# Fitting an antibody to a mixed surface on an ArsR regulator

A surface that mixes oily side chains with charges of both signs poses an awkward chemical problem. A binder has to cover the nonpolar parts while offering a partner to each charge it shields from water. The site studied here, on an ArsR family transcriptional regulator from Roseospira, was such a surface, and the binder was an antibody Fv.

Target sequence: MIDAKDAKEVAAQEQRLLILRALMDTPAREMNDGMARTALDFRGHRLGIDRVRILLSWLRDARCVEIEDLGQYWVARLTPLGAEVVRAQTVLPGVAHPQDVR

Starting heavy and light chains: VH: QVQLKESGPGLVAPSQSLSITCTVSGFSLTSQAVHWVRQPPGKGLEWLGMMTTIDIPFYNSALKSRLSISKDNSKSQVFLKMNSLQTDDTAMYYCASETPKIRDVLTYWGQGTSVTVSS VL: DIVMTQSPSSLAMSVGQKVTMNCKSSQSLYSSSNKRNYLAWYQQKPGQSPKLLIYFASKRASGVPDRFIGSGSGTDFTLTISSVEAEDLADYFCQQSYKVQSTFGGGTKVEIK

Folding the sequences together gives this model.
């Protein structure tokens, strides 16, 4: 039996990885928060923009992205550490391992 | 007013452990990360590690086996522990913080605490 | 690890002269996605803690005089003091933060004649 708190944290760790993967798939390694929301929705994670911004803020604080606040939207940009996490070159607590998420 | 202050043992015998406390004020450890840097006498600066706002530490890979960084957000304290000290660990030890807008750049520095490793 | 090399190791200048010091990294510090060079400069006066002067290669920290000018990109960076003052007697260190494991250059000691 999975505790509701544990299930939310497992989901958040997957969502963080999916955001990093989406960034890796862009030519400029960047996307706005609406694009991040859409990428998550494609993977069955239907979240409000405030929840997406919580995920992005966590990734920024973990040094995986940088965020530019443009008022109406945020632009997230992948850092070298974020790229290493997606490539499984480093393990970061709080982000799902790439081998565990399709 | 942002302030950081290191408090350490001063003199430590070889093979023993070092514990230093960085007490911060003027900001929350949940809003700004804190780094540890040391400087041997007459030499340059060496980054030791950092503690993020989300409780994830990062370490200098050459020293990782001997280092532990932790914090207590409610006490505004960050802790550095280093095991198996040798004489070449003699240095001034600093804690420093970044700002939320400019990460990984050390904007505020403590005064430092001198640690001498001597038998 | 990214190795940071500073030159010269020391120099002596008269007040009013232009001081130039260099910092070279073993890898590029430029991120095309973030459009930034992750290079900072610090000043350390005798008996004091380091003080941030320049971040992102060329941006002056708050309260830093206009005479301190950071430039360069990629692997080659320069700190210039356009007209040195007596109070600029210090060691100067560059720092890369391109990777989370930060590294510093060996320093340049600036003395005033």
């Amino acid at each position: 039996m999975i505790d509701a708190k544990d299930a939310k944290e497992v989901a958040a760790q997957e969502q963080r990885l999916l955001i990093l993967r989406a960034l890796m798939d862009t030519p400029a390694r960047e996307m706005n928060d609406g694009m991040a929301r859409t990428a998550l929705d494609f993977r069955g994670h239907r979240l409000g923009i405030d929840r997406v911004r919580i995920l992005l803020s966590w990734l920024r604080d973990a040094r995986c992205v940088e965020i530019e606040d443009l008022g109406q939207y945020w632009v997230a940009r992948l850092t070298p550490l974020g790229a290493e996490v997606v490539r499984a070159q480093t393990v970061l607590p709080g982000v799902a391992h790439p081998q565990d998420v399709r | 007013q942002v302030q950081l202050k290191e408090s350490g043992p001063g003199l430590v015998a070889p093979s023993q452990s070092l514990s230093i406390t960085c007490t911060v004020s003027g900001f929350s450890l949940t809003s700004q990360a804190v780094h540890w840097v040391r400087q041997p006498p007459g030499k340059g600066l060496e980054w030791l590690g950092m503690m993020t706002t989300i409780d994830i530490p990062f370490y200098n890979s050459a020293l990782k086996s001997r280092l532990s960084i932790s914090k207590d957000n409610s006490k505004s304290q960050v802790f550095l522990k280093m095991n198996s000290l040798q004489t070449d660990d003699t240095a001034m030890y600093y804690c420093a913080s970044e700002t939320p807008k400019i990460r990984d750049v050390l904007t505020y520095w403590g005064q430092g605490t001198s640690v001498t490793v001597s038998s | 690890d990214i190795v940071m090399t500073q030159s010269p190791s020391s120099l002596a200048m008269s007040v009013g002269q232009k001081v130039t010091m260099n910092c070279k990294s073993s890898q590029s510090l430029y991120s095309s996605s973030n459009k930034r060079n992750y290079l900072a400069w610090y000043q350390q006066k005798p008996g004091q803690s380091p003080k941030l002067l320049i971040y992102f290669a060329s941006k002056r920290a708050s309260g830093v005089p206009d005479r301190f000018i950071g430039s360069g990109s990629g692997t080659d960076f320069t700190l210039t003091i356009s007209s040195v003052e007596a109070e600029d007697l210090a060691d100067y260190f560059c720092q890369q933060s391109y990777k989370v494991q930060s590294t510093f250059g060996g320093g340049t000691k600036v003395e005033i004649k």

Residues are numbered sequentially along each chain, and those marked heavy or light belong to the antibody. All structures and outcomes were computed, and none was checked by experiment. Each candidate was built on the best design so far and compared with it, and its swaps were dropped unless noted.

## The Trp58 patch and the strands at Glu66 and Arg77

The first candidate was heavy I54L/F58E. Heavy Ile54 had packed against the target's Trp58, Asp61 and Ala62, and heavy Phe58 against its Leu81 and Leu92. This was a far poorer predicted binder, with no reliable binding pose. Setting a carboxylate against two leucines was a plausible cause, although the pairing left that unproven.

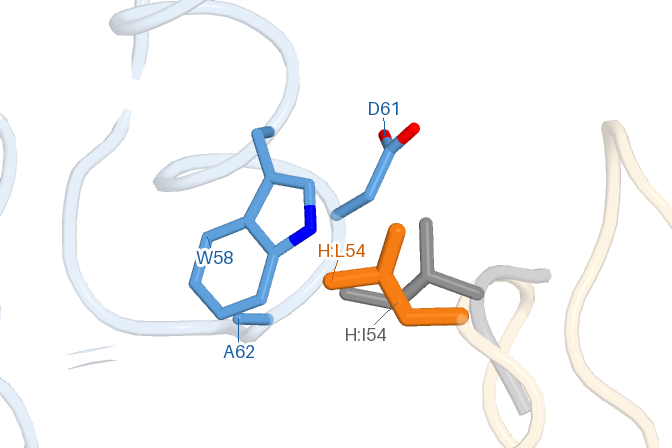
Heavy I54L laid onto the earlier pose, with the old side chain gray, the new one orange, and target Trp58, Asp61 and Ala62 blue. Throughout, dashed lines are the polar contacts of just the one model drawn; the discussion ignores those that don't recur across predictions.

Light S33W/N34Q changed two neighbors in CDR-L1. Light Ser33 had rested on target Arg29 and hydrogen-bonded with Arg77 and Leu78, while light Asn34 had touched Glu66 and bonded to the Leu78 backbone. The candidate scored about level. The tryptophan only grazed Arg77 and the glutamine stayed on Glu66, suggesting that the lost hydrogen bonds were dispensable.

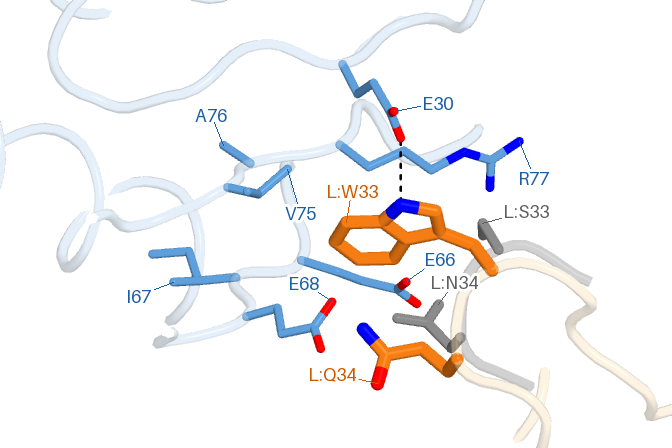
Light S33W/N34Q near target Glu30, Glu66 and Arg77, with the old binder laid onto the new pose.

Heavy F58I with light S33R replaced the ring on the target's two leucines and the serine beside its Arg29. The pair underperformed badly in silico. The isoleucine lay on target Arg63 instead of the leucines. The arginine paired with Glu66 but crowded the like-charged Arg77, and light Asn34, Arg36 and Tyr38 each lost an interaction with Glu66. One new salt bridge apparently could not repay so much disruption.

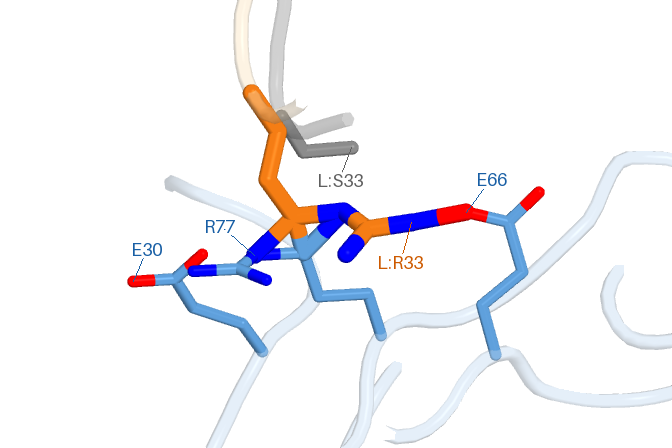
Light S33R among target Glu30, Glu66 and Arg77, with the old binder laid onto the new pose.

Next came heavy I54W with light Y98M, at the isoleucine on target Trp58 and the tyrosine on target Pro80. The candidate scored far below the best design so far, and no dependable pose emerged. Tryptophan may have been too large for the isoleucine's space, but the methionine could also have contributed.

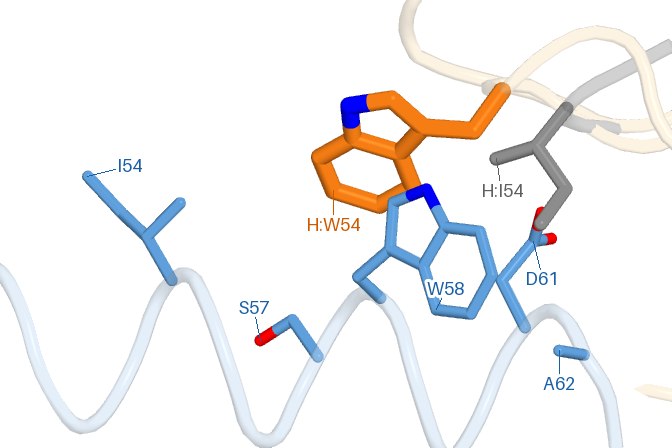
Heavy I54W beside the target's Ile54, Ser57, Trp58, Asp61 and Ala62.

## Around Arg63

In heavy M50E/E98D, the original methionine had only brushed target Arg63, whereas the glutamate had formed a salt bridge with it. Binding was predicted to be much weaker, and the complex could not be placed with confidence. Aspartate keeps the charge but is one carbon shorter, so reach may have mattered. An acid replacing methionine could also have disturbed the antibody's own packing.

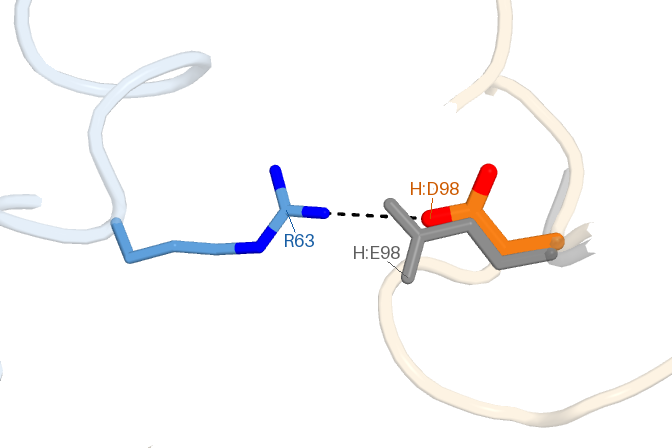
Heavy E98D with target Arg63.

Heavy I54L/R103K altered the isoleucine on the Trp58 patch and an arginine that bridged to target Asp61, close to the positive Arg60 and Arg63. Predicted binding was essentially unchanged. Leucine kept all of the isoleucine's partners, and lysine kept the bridge. Leucine's acceptability here pointed to F58E as the likelier trouble in the first candidate.

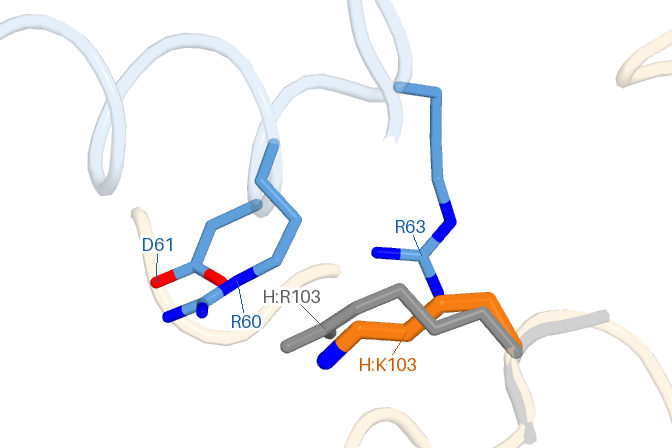
Heavy R103K among target Arg60, Asp61 and Arg63.

Heavy E98L with light Y38G replaced the glutamate paired with target Arg63 and a tyrosine that packed on and hydrogen-bonded to Glu66. These swaps were expected to hurt severely, and they left no trustworthy pose. Neither new residue could offer a polar side chain to its charged neighbor, so either loss might have been responsible.

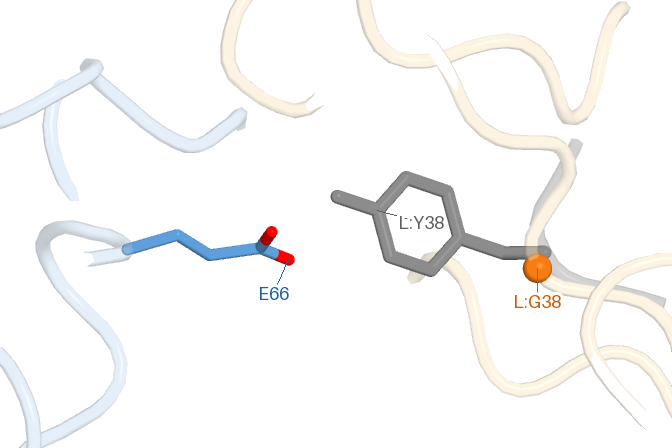
Light Y38G by target Glu66, with the variant laid onto the earlier pose.

Heavy I56L/E98T changed an isoleucine lying on target Trp58 and, again, the glutamate at Arg63. It proved a much poorer predicted binder, also without a settled pose. Three different replacements of heavy Glu98 had now accompanied this result. That suggested both its charge and its length mattered, though it was never changed alone.

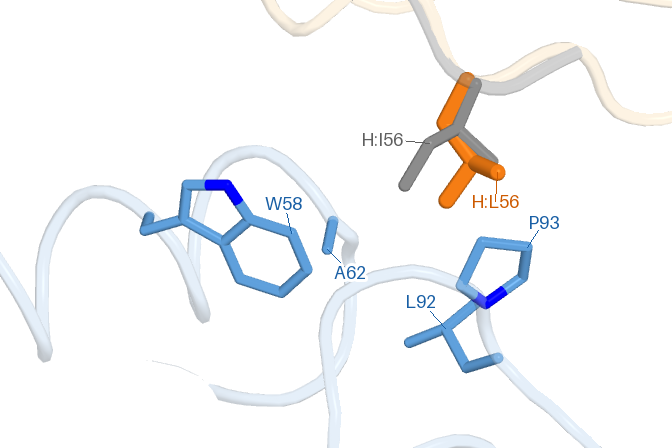
Heavy I56L near target Trp58, Ala62, Leu92 and Pro93.

## Glu66 and the flanking contacts

Heavy I54T with light R36I exchanged the isoleucine on target Trp58, Asp61 and Ala62, and an arginine bridged to Glu66. The candidate scored below the best design so far. Threonine no longer reached Ala62, the new isoleucine found no steady partner, and heavy Thr53 lost its hydrogen bond to Asp61. Thinner nonpolar packing and the missing bridge were both possible costs.

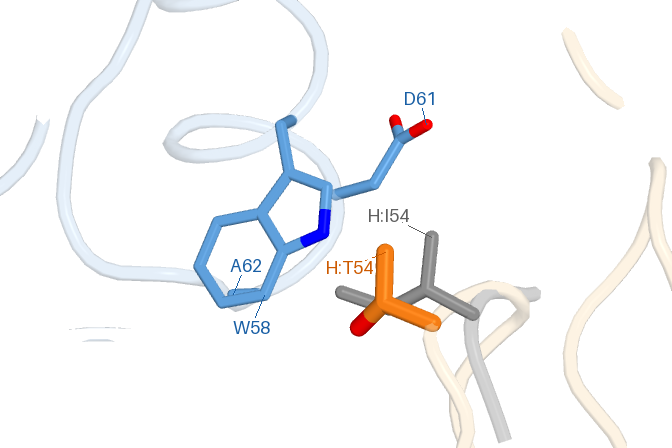
Heavy I54T against target Trp58, Asp61 and Ala62.

Light N34H/Y38W changed two residues that touched target Glu66, the asparagine also bonding to the Leu78 backbone. The model saw little difference. Both rings packed on Glu66, and histidine reached Arg77 too. Light Arg36 lost its salt bridge, so close packing seemed able to stand in for some polar contacts here.

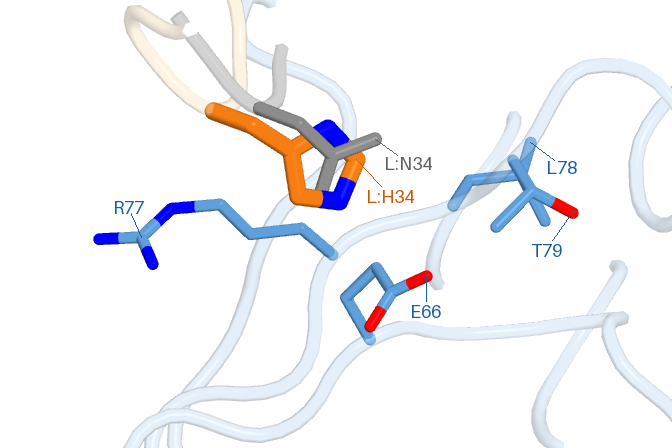
Light N34H beside target Glu66, Arg77, Leu78 and Thr79.

Light S33W/N34Y returned to the serine and asparagine that bonded to the target's Leu78 backbone. It underperformed by a wide margin in silico. Tryptophan again grazed Arg77, and tyrosine packed on Glu66. Only position 34 distinguished this candidate from the neutral S33W/N34Q, which implicated the tyrosine. Its bulk was a possible reason, but the contacts did not explain the gap.

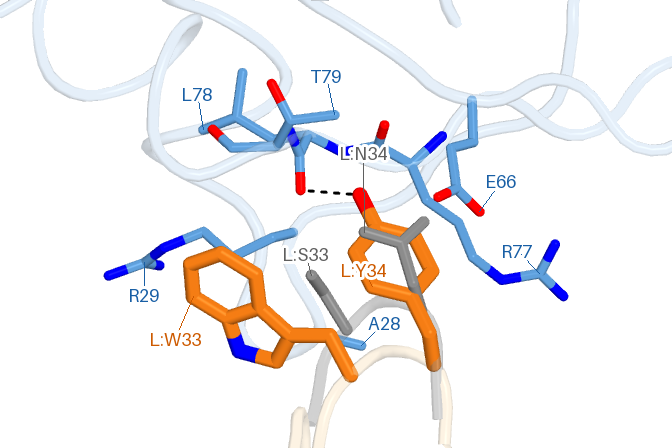
Light S33W/N34Y near target Arg29, Glu66, Arg77 and Leu78.

Heavy I54T with light Y98K swapped the isoleucine on the Trp58 patch and the tyrosine on target Pro80. The pair was predicted to bind far more weakly and yielded no convincing pose. The drop exceeded that of the earlier I54T candidate, hinting that a long, charged lysine suited the proline's surroundings poorly.

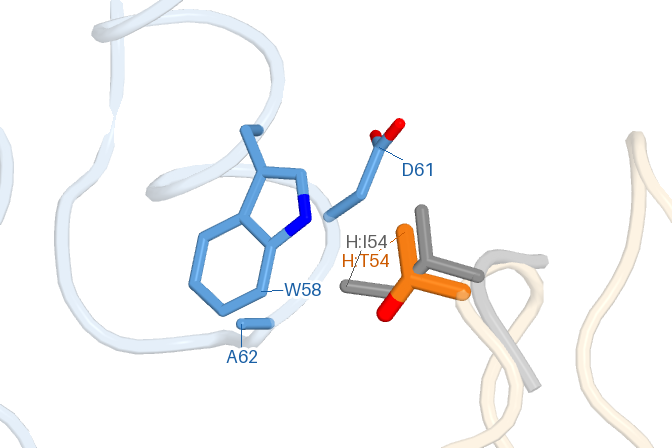
Heavy I54T with target Trp58, Asp61 and Ala62.

Heavy R103Q with light S33R replaced the arginine bridged to target Asp61 and the serine on Arg29. This candidate scored on a par with the best design so far. Glutamine hydrogen-bonded to the Arg60 backbone, perhaps offsetting the lost bridge by also removing repulsion from Arg60 and Arg63. The new arginine lay on Ala28 and Arg29. Its tolerance here cast suspicion on F58I in their earlier pairing.

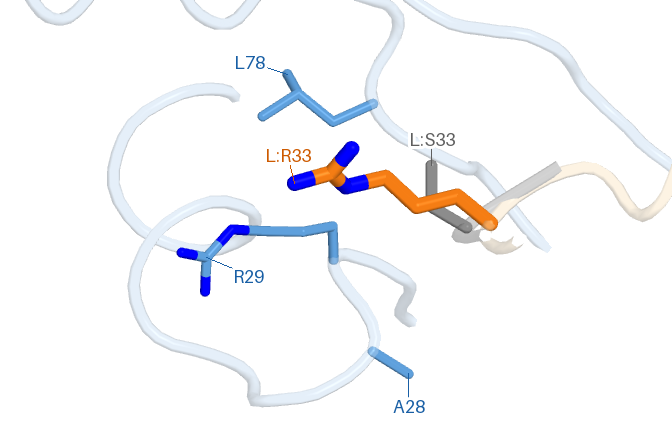
Light S33R near target Ala28, Arg29 and Leu78.

## Asp61, Arg63 and Pro80

Heavy T53S with light S31D changed a threonine hydrogen-bonded to target Asp61 and a serine with no steady target contact. The candidate outperformed the starting design in silico and became the best design so far, with both swaps kept. The new serine preserved the bond, the aspartate packed on Pro80, and heavy Met50 settled against Arg63. The added packing may have helped, although light Ser33 and Tyr38 lost some contacts.

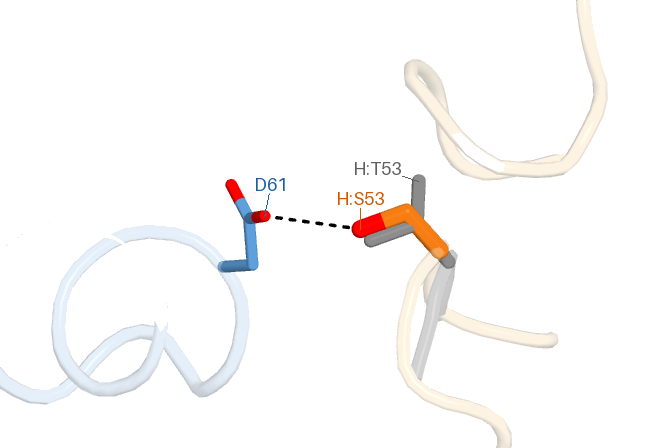
Heavy T53S with target Asp61.

Heavy S53W/E98D altered that new serine at target Asp61 and the glutamate at Arg63. It scored far below the new best and had no credible pose. Shortening the acid had accompanied such a result before, and a large indole in a serine's place may have added crowding.

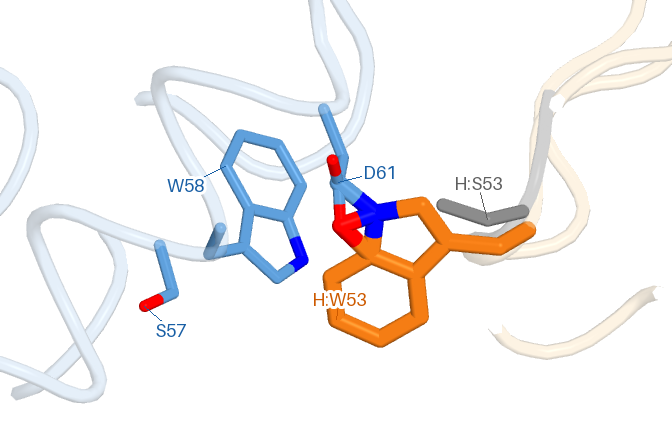
Heavy S53W beside target Ser57, Trp58 and Asp61.

Heavy A33D/D104G involved an alanine that scarcely met target Arg63 and an aspartate that packed on it and formed a salt bridge. This was a better predicted binder, and both swaps were carried forward. Heavy Asp33 now made the bridge, while the glycine hardly touched the arginine. Heavy Ile56 gained Leu92, though heavy Ser53 and Arg103 lost their bonds to Asp61. In effect the acid had moved from CDR-H3 to CDR-H1, where it may have met Arg63 at a more favorable angle.

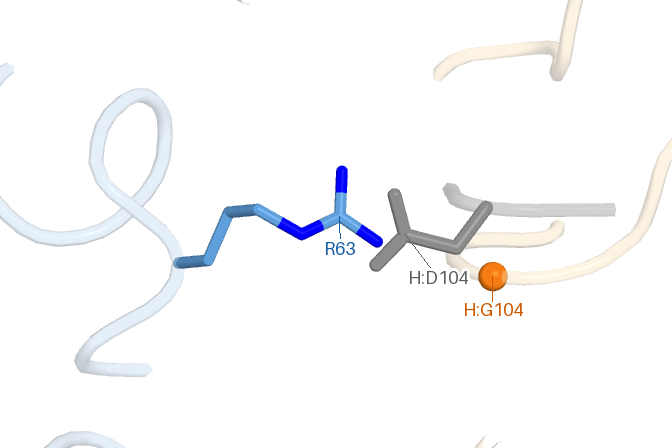
Heavy D104G next to target Arg63.

Heavy S53Y/F58Y changed the serine, by now only skimming target Asp61, and the phenylalanine on Leu81 and Leu92. Much weaker binding was predicted. The tyrosines hydrogen-bonded to Asp61 and the Ala62 backbone, but the Leu92 contact vanished. Light Asn34 lost its hold on Glu66 and Leu78, and light Asp31 left Pro80 and lay near the like-charged Glu66. The new bonds seemed to come at the price of the wider fit.

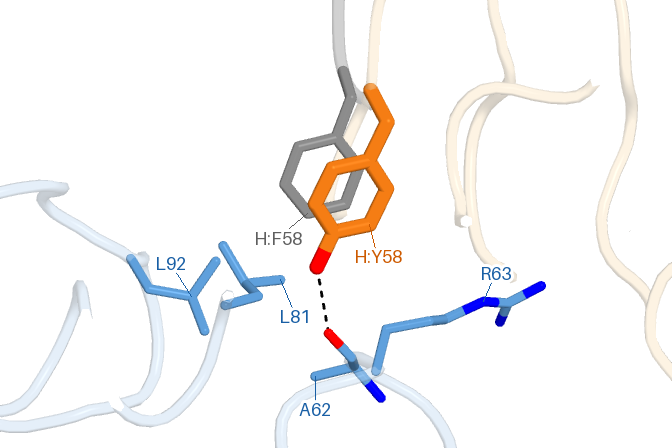
Heavy F58Y among target Ala62, Arg63, Leu81 and Leu92.

Heavy S53T with light Y98N restored the original threonine in place of the serine skimming target Asp61, and replaced the tyrosine on Pro80. The candidate scored above the best design so far, and both swaps were kept. Neither new residue made much contact. Instead, heavy Thr52 and Phe58 packed on Arg63, and heavy Arg103 moved away from that like charge and bridged to Glu66. The gain probably came from this resettling, which could not be assigned to either swap.

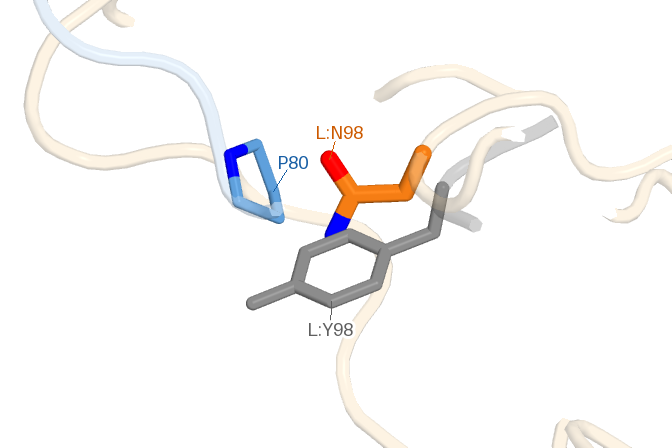
Light Y98N beside target Pro80.

## What the target asked of a binder

That last candidate was the best overall, a far better predicted binder than the start, with a confidently modelled interface. Its net changes were heavy A33D/D104G and light S31D/Y98N.

Final heavy and light chains: VH: QVQLKESGPGLVAPSQSLSITCTVSGFSLTSQDVHWVRQPPGKGLEWLGMMTTIDIPFYNSALKSRLSISKDNSKSQVFLKMNSLQTDDTAMYYCASETPKIRGVLTYWGQGTSVTVSS VL: DIVMTQSPSSLAMSVGQKVTMNCKSSQSLYDSSNKRNYLAWYQQKPGQSPKLLIYFASKRASGVPDRFIGSGSGTDFTLTISSVEAEDLADYFCQQSNKVQSTFGGGTKVEIK

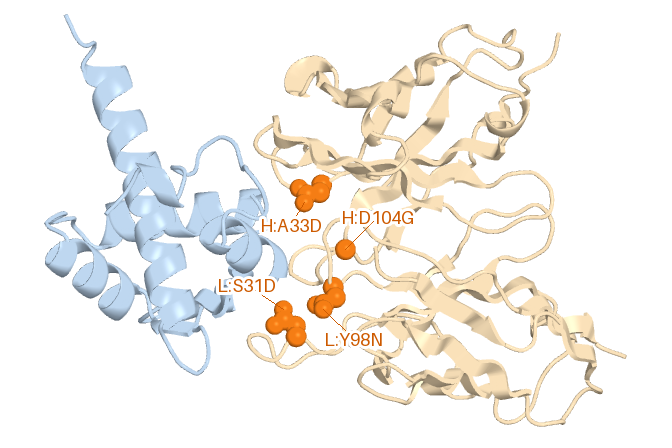
The whole final complex, with the target pale blue, the binder pale orange, and side chains that differ from the start as orange spheres.

The predictions favored an interface centered on target Arg63, held by acids at heavy 33 and 98 and packed by heavy Met50, Thr52 and Phe58. Beside it, they favored nonpolar cover: isoleucine or leucine at heavy 54 on Trp58 and Ala62, heavy Ile56 on Trp58 and Leu92, heavy Phe58 on both leucines, and light Val100 on Leu81.

The target's acids were met by positive or hydrogen-bonding side chains. Glu66 took heavy Arg103 and light Tyr38, with light Asn34 packed alongside. Glu30 and Glu84 paired with light Lys35 and Lys99, neither of which was varied. Light 33 and heavy 103 each accepted quite different residues in some pairings.

Because swaps always came in pairs, the warnings remained inferences. The predictions argued against replacing heavy Glu98 or Phe58, even with close relatives, and against large rings at heavy 53, heavy 54 or light 34. They favored a small serine or threonine at heavy 53. At light 98, asparagine appeared in the best design, whereas the longer methionine and lysine appeared only in much poorer predicted binders.